Designing a nanobody against a DUF493 domain-containing protein

The surface this nanobody covers on its target, a DUF493 domain-containing protein from Desulfovibrionaceae, brings together an N-terminal helix, a later helix, a little strand and the C-terminal tail. It mixes aromatic and aliphatic side chains with some polar and charged ones.

Target sequence: MDESINKFKRVLEEHHEWPCEYTFKFIVPSKSLDELKSLLEGIAHSEKDSKTGKYTSVTATVTADCSDFILNFYQKAATIEGLISL

Starting nanobody (VHH) sequence: QVQLQESGGGLVQPGGSLRLSCAASGFTNMFGSESWVRQAPGEGREWVSGILRIGGFSDYADSVKGRFTIARDNVKNTLYLLMDSLKSDDTAVYYCAKSDDVTLRATDGDVDSWGQGTQVTVSS

Here is the predicted structure of the unmutated complex.
Amino acid sequence: MDESINKFKRVLEEHHEWPCEYTFKFIVPSKSLDELKSLLEGIAHSEKDSKTGKYTSVTATVTADCSDFILNFYQKAATIEGLISL
Amino acid sequence: QVQLQESGGGLVQPGGSLRLSCAASGFTNMFGSESWVRQAPGEGREWVSGILRIGGFSDYADSVKGRFTIARDNVKNTLYLLMDSLKSDDTAVYYCAKSDDVTLRATDGDVDSWGQGTQVTVSS
Repeated sequence: MDESINKFKRVLEEHHEWPCEYTFKFIVPSKSLDELKSLLEGIAHSEKDSKTGKYTSVTATVTADCSDFILNFYQKAATIEGLISL
Repeated sequence: QVQLQESGGGLVQPGGSLRLSCAASGFTNMFGSESWVRQAPGEGREWVSGILRIGGFSDYADSVKGRFTIARDNVKNTLYLLMDSLKSDDTAVYYCAKSDDVTLRATDGDVDSWGQGTQVTVSS
């Protein structure tokens, strides 16, 4: 059992009423940006490249129906090589 | 495995500002938390502020709310405490703390790694 996931779910439930607008922020190696964009298909987002072009900062806002949606998205994003969730 | 090093402390006049930094090396957990804890001479440790690594969630002790700001640079793996409107009561050694537990108000039992501390002295 992953206690960290359950505790984060409780924090989400304490800070939001459902549905809510939730903002995801990620930093991803530029070579992995296409993979992240596939995960964000249909989701409005903005991108900002780093000075060196090695990383891209991505901000996406969604209407989340429940806390499990948010948790599942973080877990899917975490499979992308070099991605940092913020 | 995680090594923590605080910096940015010093002597400042009341009303002044300081920025504390906590550089981390080594592995960190996505679902963890980071915090600042201070200890004045002869006193116990006092939690100051905490932040979760994801989601943008932070909290502050009532004594510093509105004056201190906790922030994190995830690319540099560095935690900050921006301290404004400093008072003599803020004089303490400030420690950064990292935890794999998802808790904003971490207690000693929740902390996986402590820094060595940086001295902040507020005097006229």

All structures and binding outcomes here are computed, not measured. Each candidate carries one or more binder mutations made on the current lead, the best design so far. Residues are numbered sequentially along each chain, not by an antibody scheme.

1. In CDR2, binder Ile54 rests against target Phe8, Tyr74, Ser85 and Leu86, while in CDR3, Val102 meets target Ser4, Lys7 and Phe8. True or false: p.Ile54Tyr + p.Val102Ile changes predicted binding very little? False; it deteriorates, and the starting design remains the lead. No reliable bound arrangement emerges. Both side chains grow, so crowding is plausible, but this candidate cannot separate their effects.

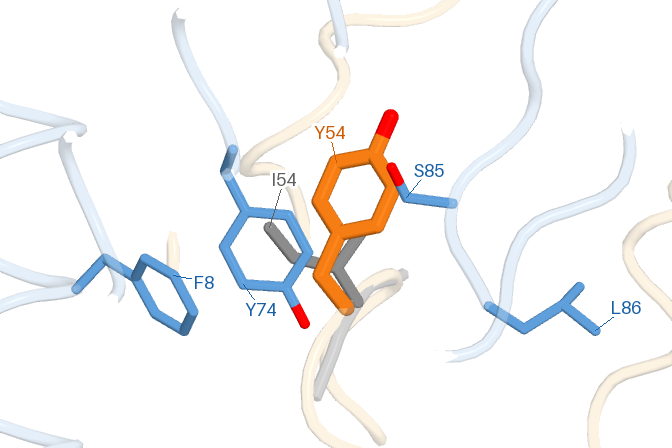
Close-up of p.Ile54Tyr, with the old side chain in gray, the new one in orange, and target Phe8, Tyr74, Ser85 and Leu86 in blue. These views use one predicted model apiece and draw its polar contacts as dashes; some don't hold up in repeat predictions, and the text doesn't count them.

2. Binder Leu52, in CDR2, touches Phe8 and Val11 on the target's first helix. Does p.Leu52Ile leave the computed affinity intact? No, it drops, and the mutation is discarded. The binder cannot be placed with confidence. Since size and hydrophobicity hardly change, the likely trouble is that isoleucine branches closer to the backbone.

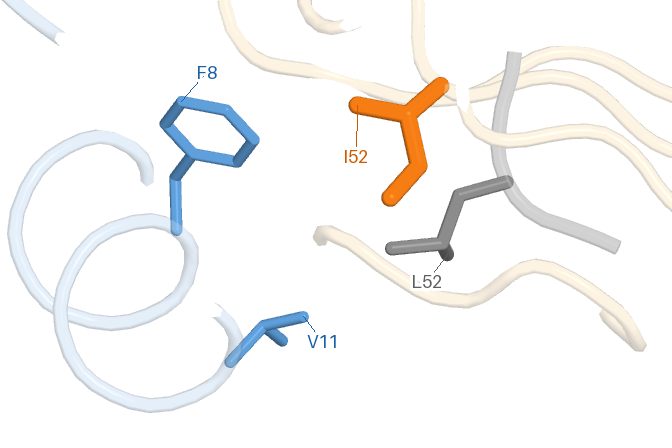
The p.Leu52Ile site beside target Phe8 and Val11.

3. Binder Arg53, in CDR2, only grazes target Ser85 and Leu86. Would p.Arg53Ser be a step backward? Yes, predicted binding worsens, so arginine stays. The candidate has no dependable docked position, and such slight original contacts do not explain the loss.

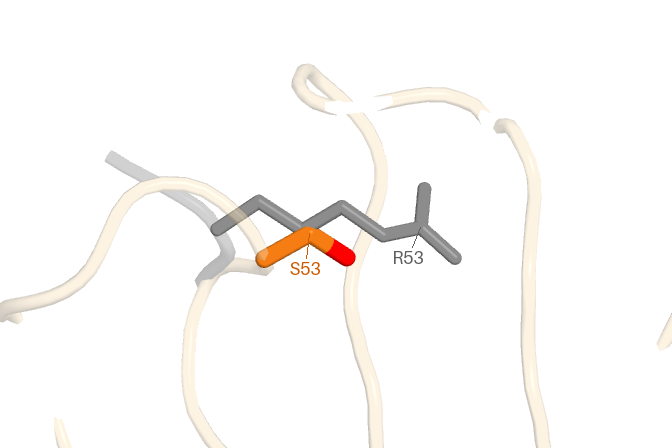
The p.Arg53Ser variant laid onto the earlier design's pose, with no target residue near enough to draw.

4. Binder Ile54 lies between the target's helices and tail, and its CDR2 neighbor Phe57 covers target Phe8, Val11, Leu12 and His15. Should p.Ile54Thr + p.Phe57Tyr go into the affinity-maturation round? No; the pair seems to undermine modelled binding. The new contacts are uncertain. Each mutation brings a hydroxyl to a largely nonpolar surface, where burying it may be costly, though neither can be blamed individually.

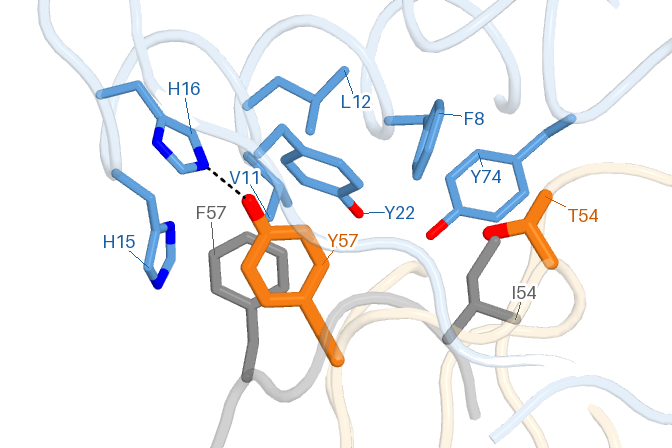
View of p.Ile54Thr + p.Phe57Tyr with target Phe8, Val11, Leu12, His15, His16, Tyr22 and Tyr74.

5. Binder Ser58, in CDR2, makes no lasting contact with the target. Relative to the current lead, would p.Ser58Thr be expected to raise or lower binding? Neither; it would likely leave binding about the same, and serine is kept. Threonine also fails to engage the target, so its extra methyl group presumably has little to act on.

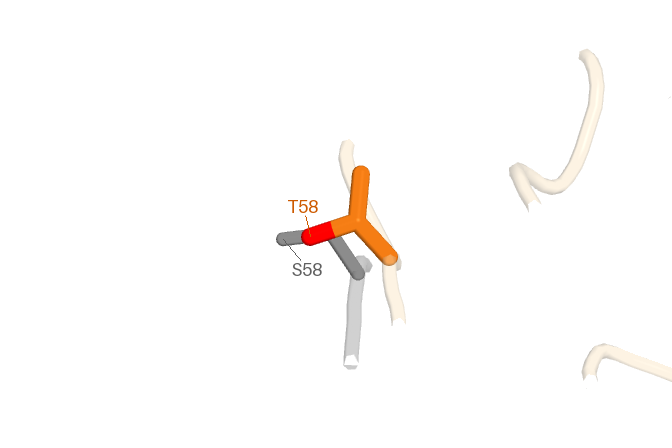
The p.Ser58Thr site, with no target residue within drawing range.

6. Binder Gly55, in CDR2, shares a backbone-to-backbone hydrogen bond with target Leu86. What is the verdict on p.Gly55Ala: tighter, looser or the same binding? Looser, by prediction, and glycine stays. No convincing complex forms in the model. Even a methyl group may obstruct the close approach of the backbones, or the loop may need glycine's conformational freedom.

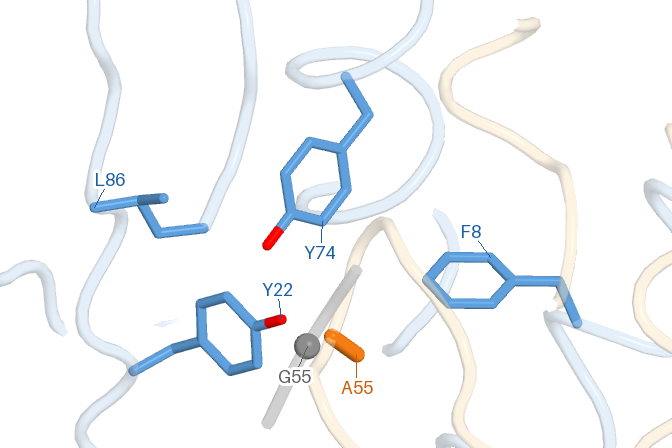
Close-up of p.Gly55Ala among target Phe8, Tyr22, Tyr74 and Leu86.

7. The ring of binder Phe57 lies along target Phe8, Val11, Leu12 and His15. True or false: compared with the current lead, p.Phe57Asn hardly alters binding? False; predicted binding deteriorates, and the lead stands. The candidate's placement is unresolved. A small polar amide is probably a poor substitute for a broad ring on this hydrophobic helix face.

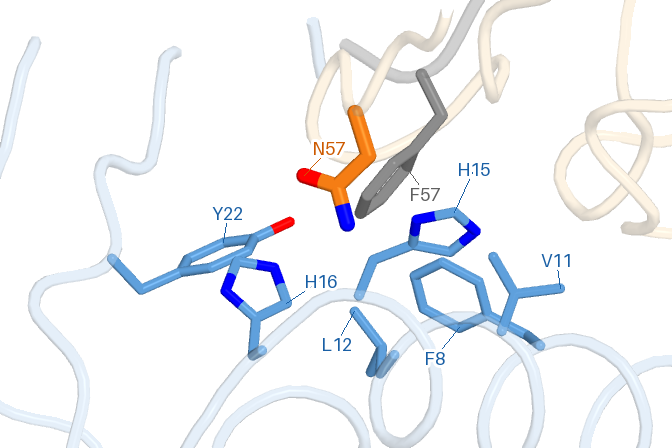
The p.Phe57Asn site with target Phe8, Val11, Leu12, His15, His16 and Tyr22.

8. Binder Ile54 nestles among target Phe8, Tyr74, Ser85 and Leu86. Does p.Ile54Tyr on its own leave affinity intact? No, predicted affinity drops, and isoleucine remains. No trustworthy pose is found. This mutation is therefore harmful without its partner from candidate 1, perhaps because a long, rigid phenol fits poorly in a space suited to a compact aliphatic group.

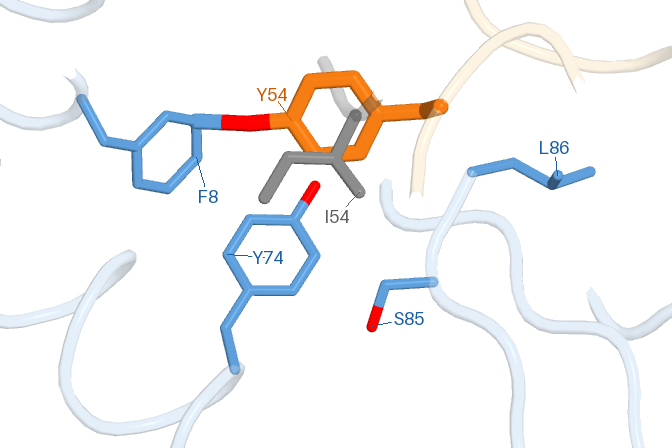
View of p.Ile54Tyr against target Phe8, Tyr74, Ser85 and Leu86.

9. Binder Ile54 and Phe57 both touch target Phe8, the former also reaching the tail and the latter extending along the first helix. Would p.Ile54Tyr + p.Phe57Ser set this binder back? Yes, computed binding worsens, and neither mutation is kept. The bound geometry is uncertain. Tyrosine is already unfavorable alone, so any further cost of losing the phenyl ring is unclear.

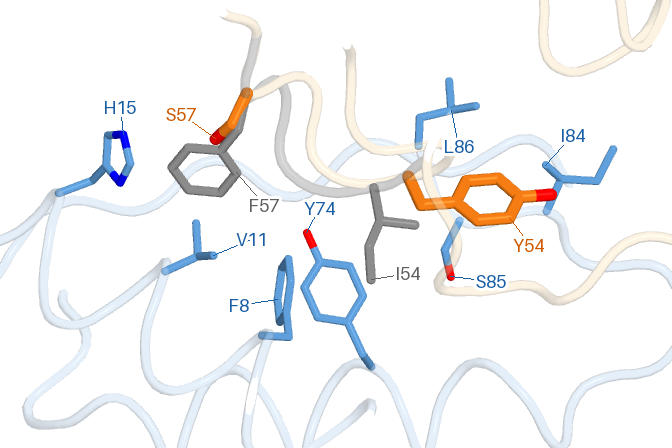
The p.Ile54Tyr + p.Phe57Ser variant laid onto the earlier design's pose, with target Phe8, Val11, His15, Tyr74, Ile84, Ser85 and Leu86.

10. Binder Val102 sits against target Ser4, Lys7 and Phe8. Should p.Val102Pro go into affinity maturation? Yes; it seems to boost predicted binding, and this candidate becomes the lead. Proline touches the same residues, while binder framework residue Asn74 gains a hydrogen bond to the backbone of target Ser85. Proline restricts the backbone, which may hold CDR3 in a suitable shape while preserving nonpolar contact.

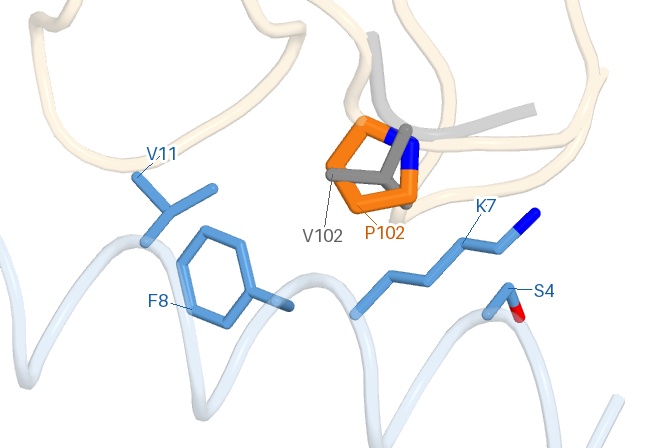
Close-up of p.Val102Pro with target Ser4, Lys7, Phe8 and Val11.

11. Binder Asp101, in CDR3, leans on target Lys7 and forms a salt bridge with it. Would p.Asp101Gln be expected to raise or lower binding? Raise it, most likely, and the mutation joins the lead. Glutamine gives up the salt bridge but touches both Lys7 and Ser4 of the target. An exposed ion pair is often worth little, and a longer, uncharged side chain may sit better near target Glu3.

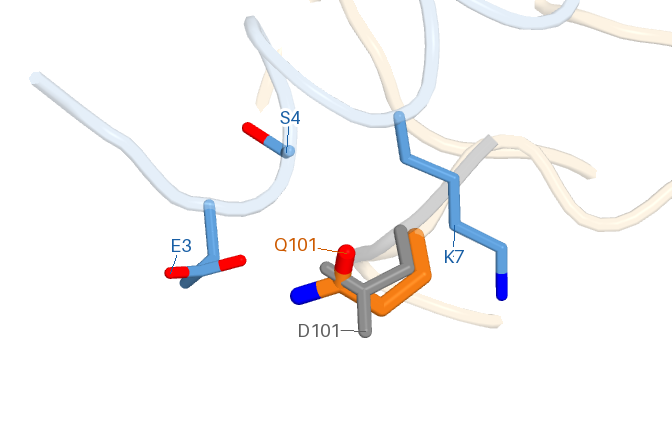
The p.Asp101Gln site beside target Glu3, Ser4 and Lys7.

12. Binder Met30, in CDR1, now contacts target Tyr74 and Ala78, while binder Phe57 still covers target Phe8, Val11, Leu12 and His15. Is binding with p.Met30Trp + p.Phe57Ser tighter, looser or the same? Much looser, as modelled, and the pair is dropped. No reliable interface emerges. Losing the phenyl ring is a plausible cause given candidate 7, but the bulky tryptophan could also contribute.

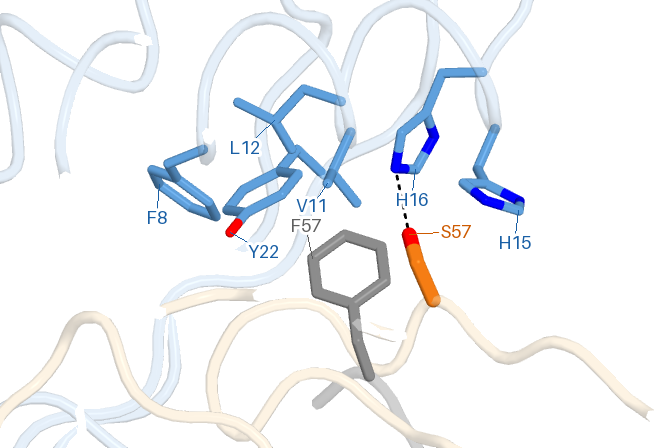
View of p.Phe57Ser with target Phe8, Val11, Leu12, His15, His16 and Tyr22.

13. Binder Pro102 meets target Ser4, Lys7 and Phe8. True or false: with binder Gln101 in place, the reversion p.Pro102Val makes little difference? False; predicted binding deteriorates, so proline stays. Valine keeps the same partners, and Gln101 gains a hydrogen bond to target Lys7. However, binder Asn29 loses its hydrogen bond to target Ser4, and binder Met30 and Phe31 lose touch with target Tyr74 and Leu71, respectively. This suggests that proline helps seat CDR1 as well.

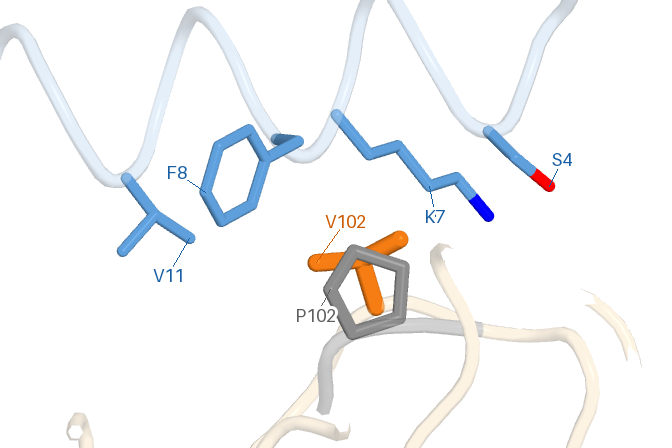
The p.Pro102Val site with target Ser4, Lys7, Phe8 and Val11.

14. Binder Phe31, in CDR1, contacts target Ser4, Ile5, Phe8 and Leu71. Does p.Phe31Trp leave affinity where it is? No, predicted affinity actually increases, giving a new lead. Tryptophan retains those partners and adds target Tyr74 and Gln75. The larger ring probably spans the two helices better, outweighing the loss of binder Asn29's hydrogen bond to target Ser4 and binder Met30's contact with target Tyr74.

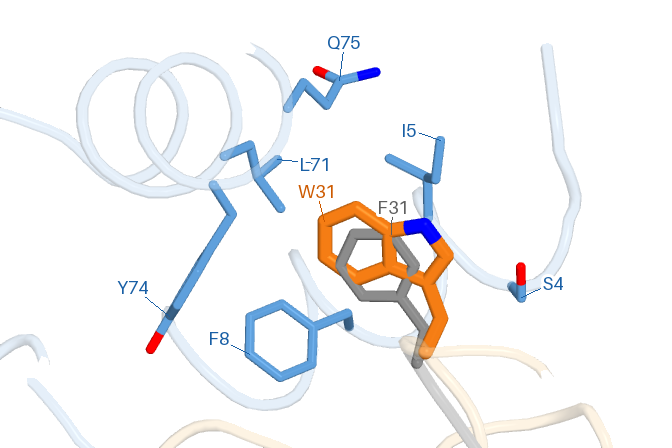
Close-up of p.Phe31Trp among target Ser4, Ile5, Phe8, Leu71, Tyr74 and Gln75.

15. Binder Arg53 brushes target Ser85 and Leu86, and Thr103 in CDR3 has no consistent target partner. Would p.Arg53Ile + p.Thr103Ile be a step backward? No, it is a large step forward in predicted binding, and both mutations enter the lead. Ile53 just skims target Leu86, and Ile103 makes no steady contact. Binder Asn29 regains its hydrogen bond to target Ser4, while binder Phe57 loses contact with target Phe8. These shifts hardly explain so large a gain. Altered loop shape might, but neither mutation can be credited alone.

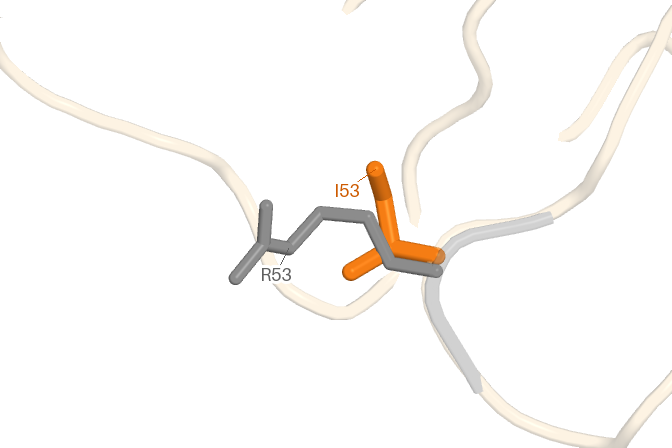
The p.Arg53Ile site, with no target residue close enough to show.

16. Binder Gln101 lies against target Ser4 and Lys7. Does p.Gln101Leu belong in the affinity-maturation round? It is optional; computed binding seems unaffected, and the lead keeps glutamine. Leucine holds both contacts and adds target Glu3, while binder Asn29 loses its hydrogen bond to target Ser4. The changes may offset each other, and the amide appears dispensable.

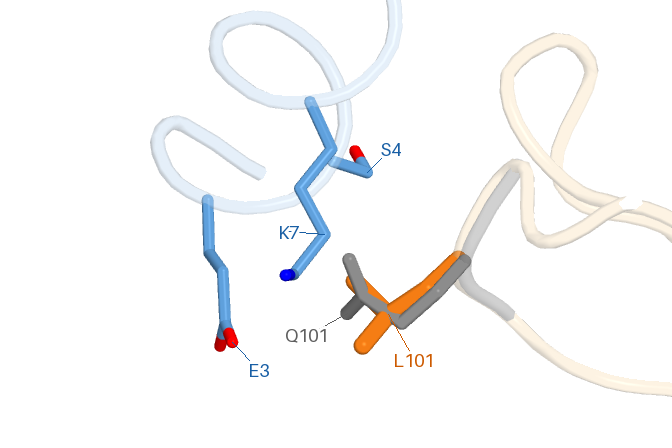
View of p.Gln101Leu beside target Glu3, Ser4 and Lys7.

17. Binder Leu52 now touches only target Phe8, and binder Gln101 meets target Ser4 and Lys7. Would p.Leu52Phe + p.Gln101Asn be expected to raise or lower binding? Lower it, most likely by a wide margin, so the lead is unchanged. The candidate finds no credible pose. Phenylalanine may crowd target Phe8, and asparagine may lack reach, but their effects are not separated here.

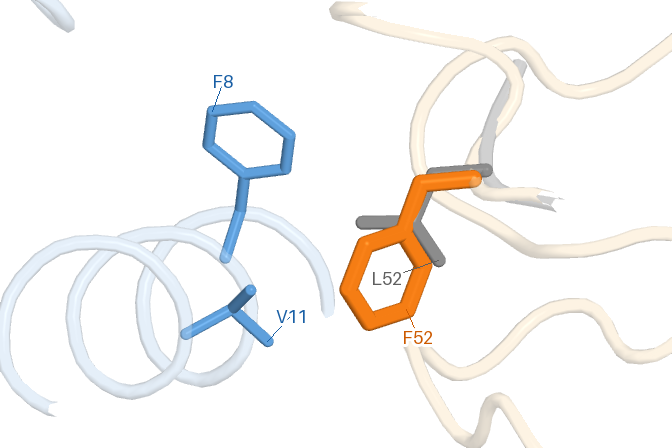
The p.Leu52Phe site laid onto the earlier design's pose, with target Phe8 and Val11.

18. Binder Leu52 rests on target Phe8 in a lead that has changed considerably since candidate 2. What is the verdict on p.Leu52Ile now: tighter, looser or the same? Far looser, by prediction, and leucine is retained. Isoleucine touches target Phe8 and Val11, and binder Phe57 regains contact with target Phe8, so the contacts do not account for the loss. Branching next to the backbone may strain the local fit.

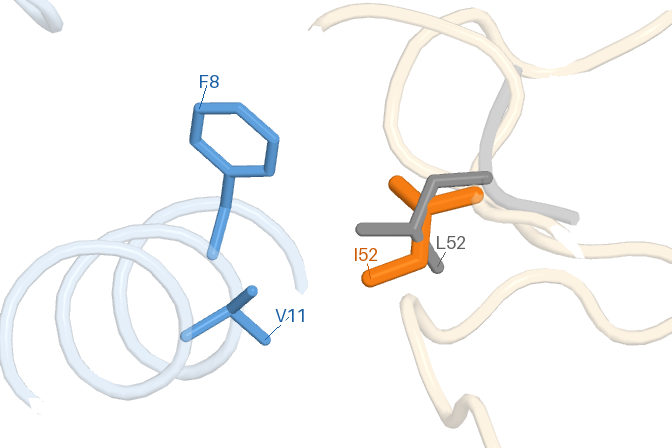
Close-up of p.Leu52Ile against target Phe8 and Val11.

19. The backbone of binder Gly55 still hydrogen-bonds to that of target Leu86. True or false: p.Gly55Ile changes binding very little? False; predicted binding deteriorates sharply, and the mutation is rejected. Its contacts cannot be assigned reliably. As with alanine, a side chain here probably clashes with the target or distorts the loop.

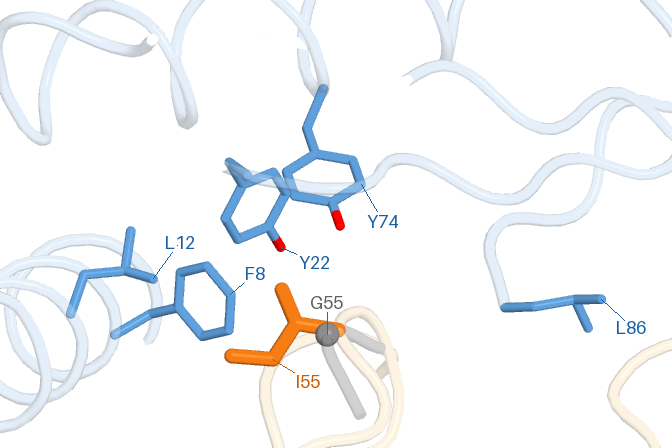
The p.Gly55Ile site with target Phe8, Leu12, Tyr22, Tyr74 and Leu86.

The best design overall is candidate 15, carrying p.Phe31Trp + p.Arg53Ile + p.Asp101Gln + p.Val102Pro + p.Thr103Ile. It is predicted to bind far better than the starting nanobody, and its interface is modelled with confidence.

Final sequence: QVQLQESGGGLVQPGGSLRLSCAASGFTNMWGSESWVRQAPGEGREWVSGILIIGGFSDYADSVKGRFTIARDNVKNTLYLLMDSLKSDDTAVYYCAKSDQPILRATDGDVDSWGQGTQVTVSS

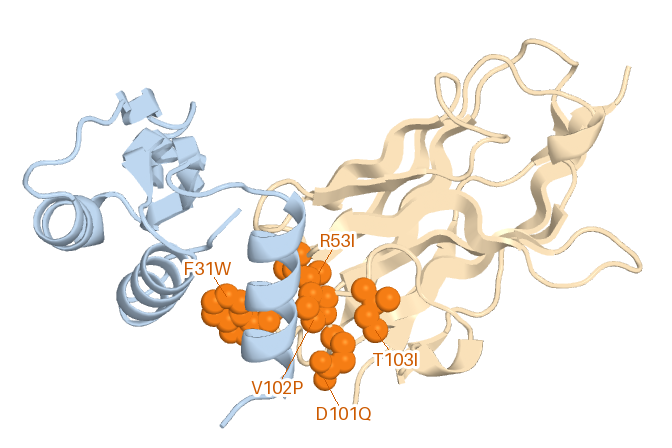
The whole final complex, with the target in pale blue, the binder in pale orange and side chains that differ from the start as orange spheres.

For this target, the predictions favor a binder that surrounds target Phe8 with well-fitted nonpolar side chains. On the binder, that means a large aromatic Trp31 spanning both helices, aliphatic Leu52 and Ile54, and a rigid Pro102, with the Phe57 ring alongside on target Val11, Leu12 and His15. Binder position 101 does best with a fairly long, uncharged residue, either glutamine or leucine. Isoleucines at binder positions 53 and 103 are favored as a pair, despite little direct contact.

Hydrogen bonds complete the modelled interface, linking binder Gly55 and Asn74 to the backbone of the target's tail and binder Asn29 to target Ser4. Binder framework residue Val75 also covers target Ile27 and Ile84, although no candidate varies binder positions 29, 74 or 75.

The predictions argue against adding a side chain at binder position 55, and against isoleucine at 52, serine at 53, tyrosine at 54 or a small polar residue at 57. They also caution against judging by contacts alone, since a design can improve while losing a salt bridge and worsen while touching more of the target.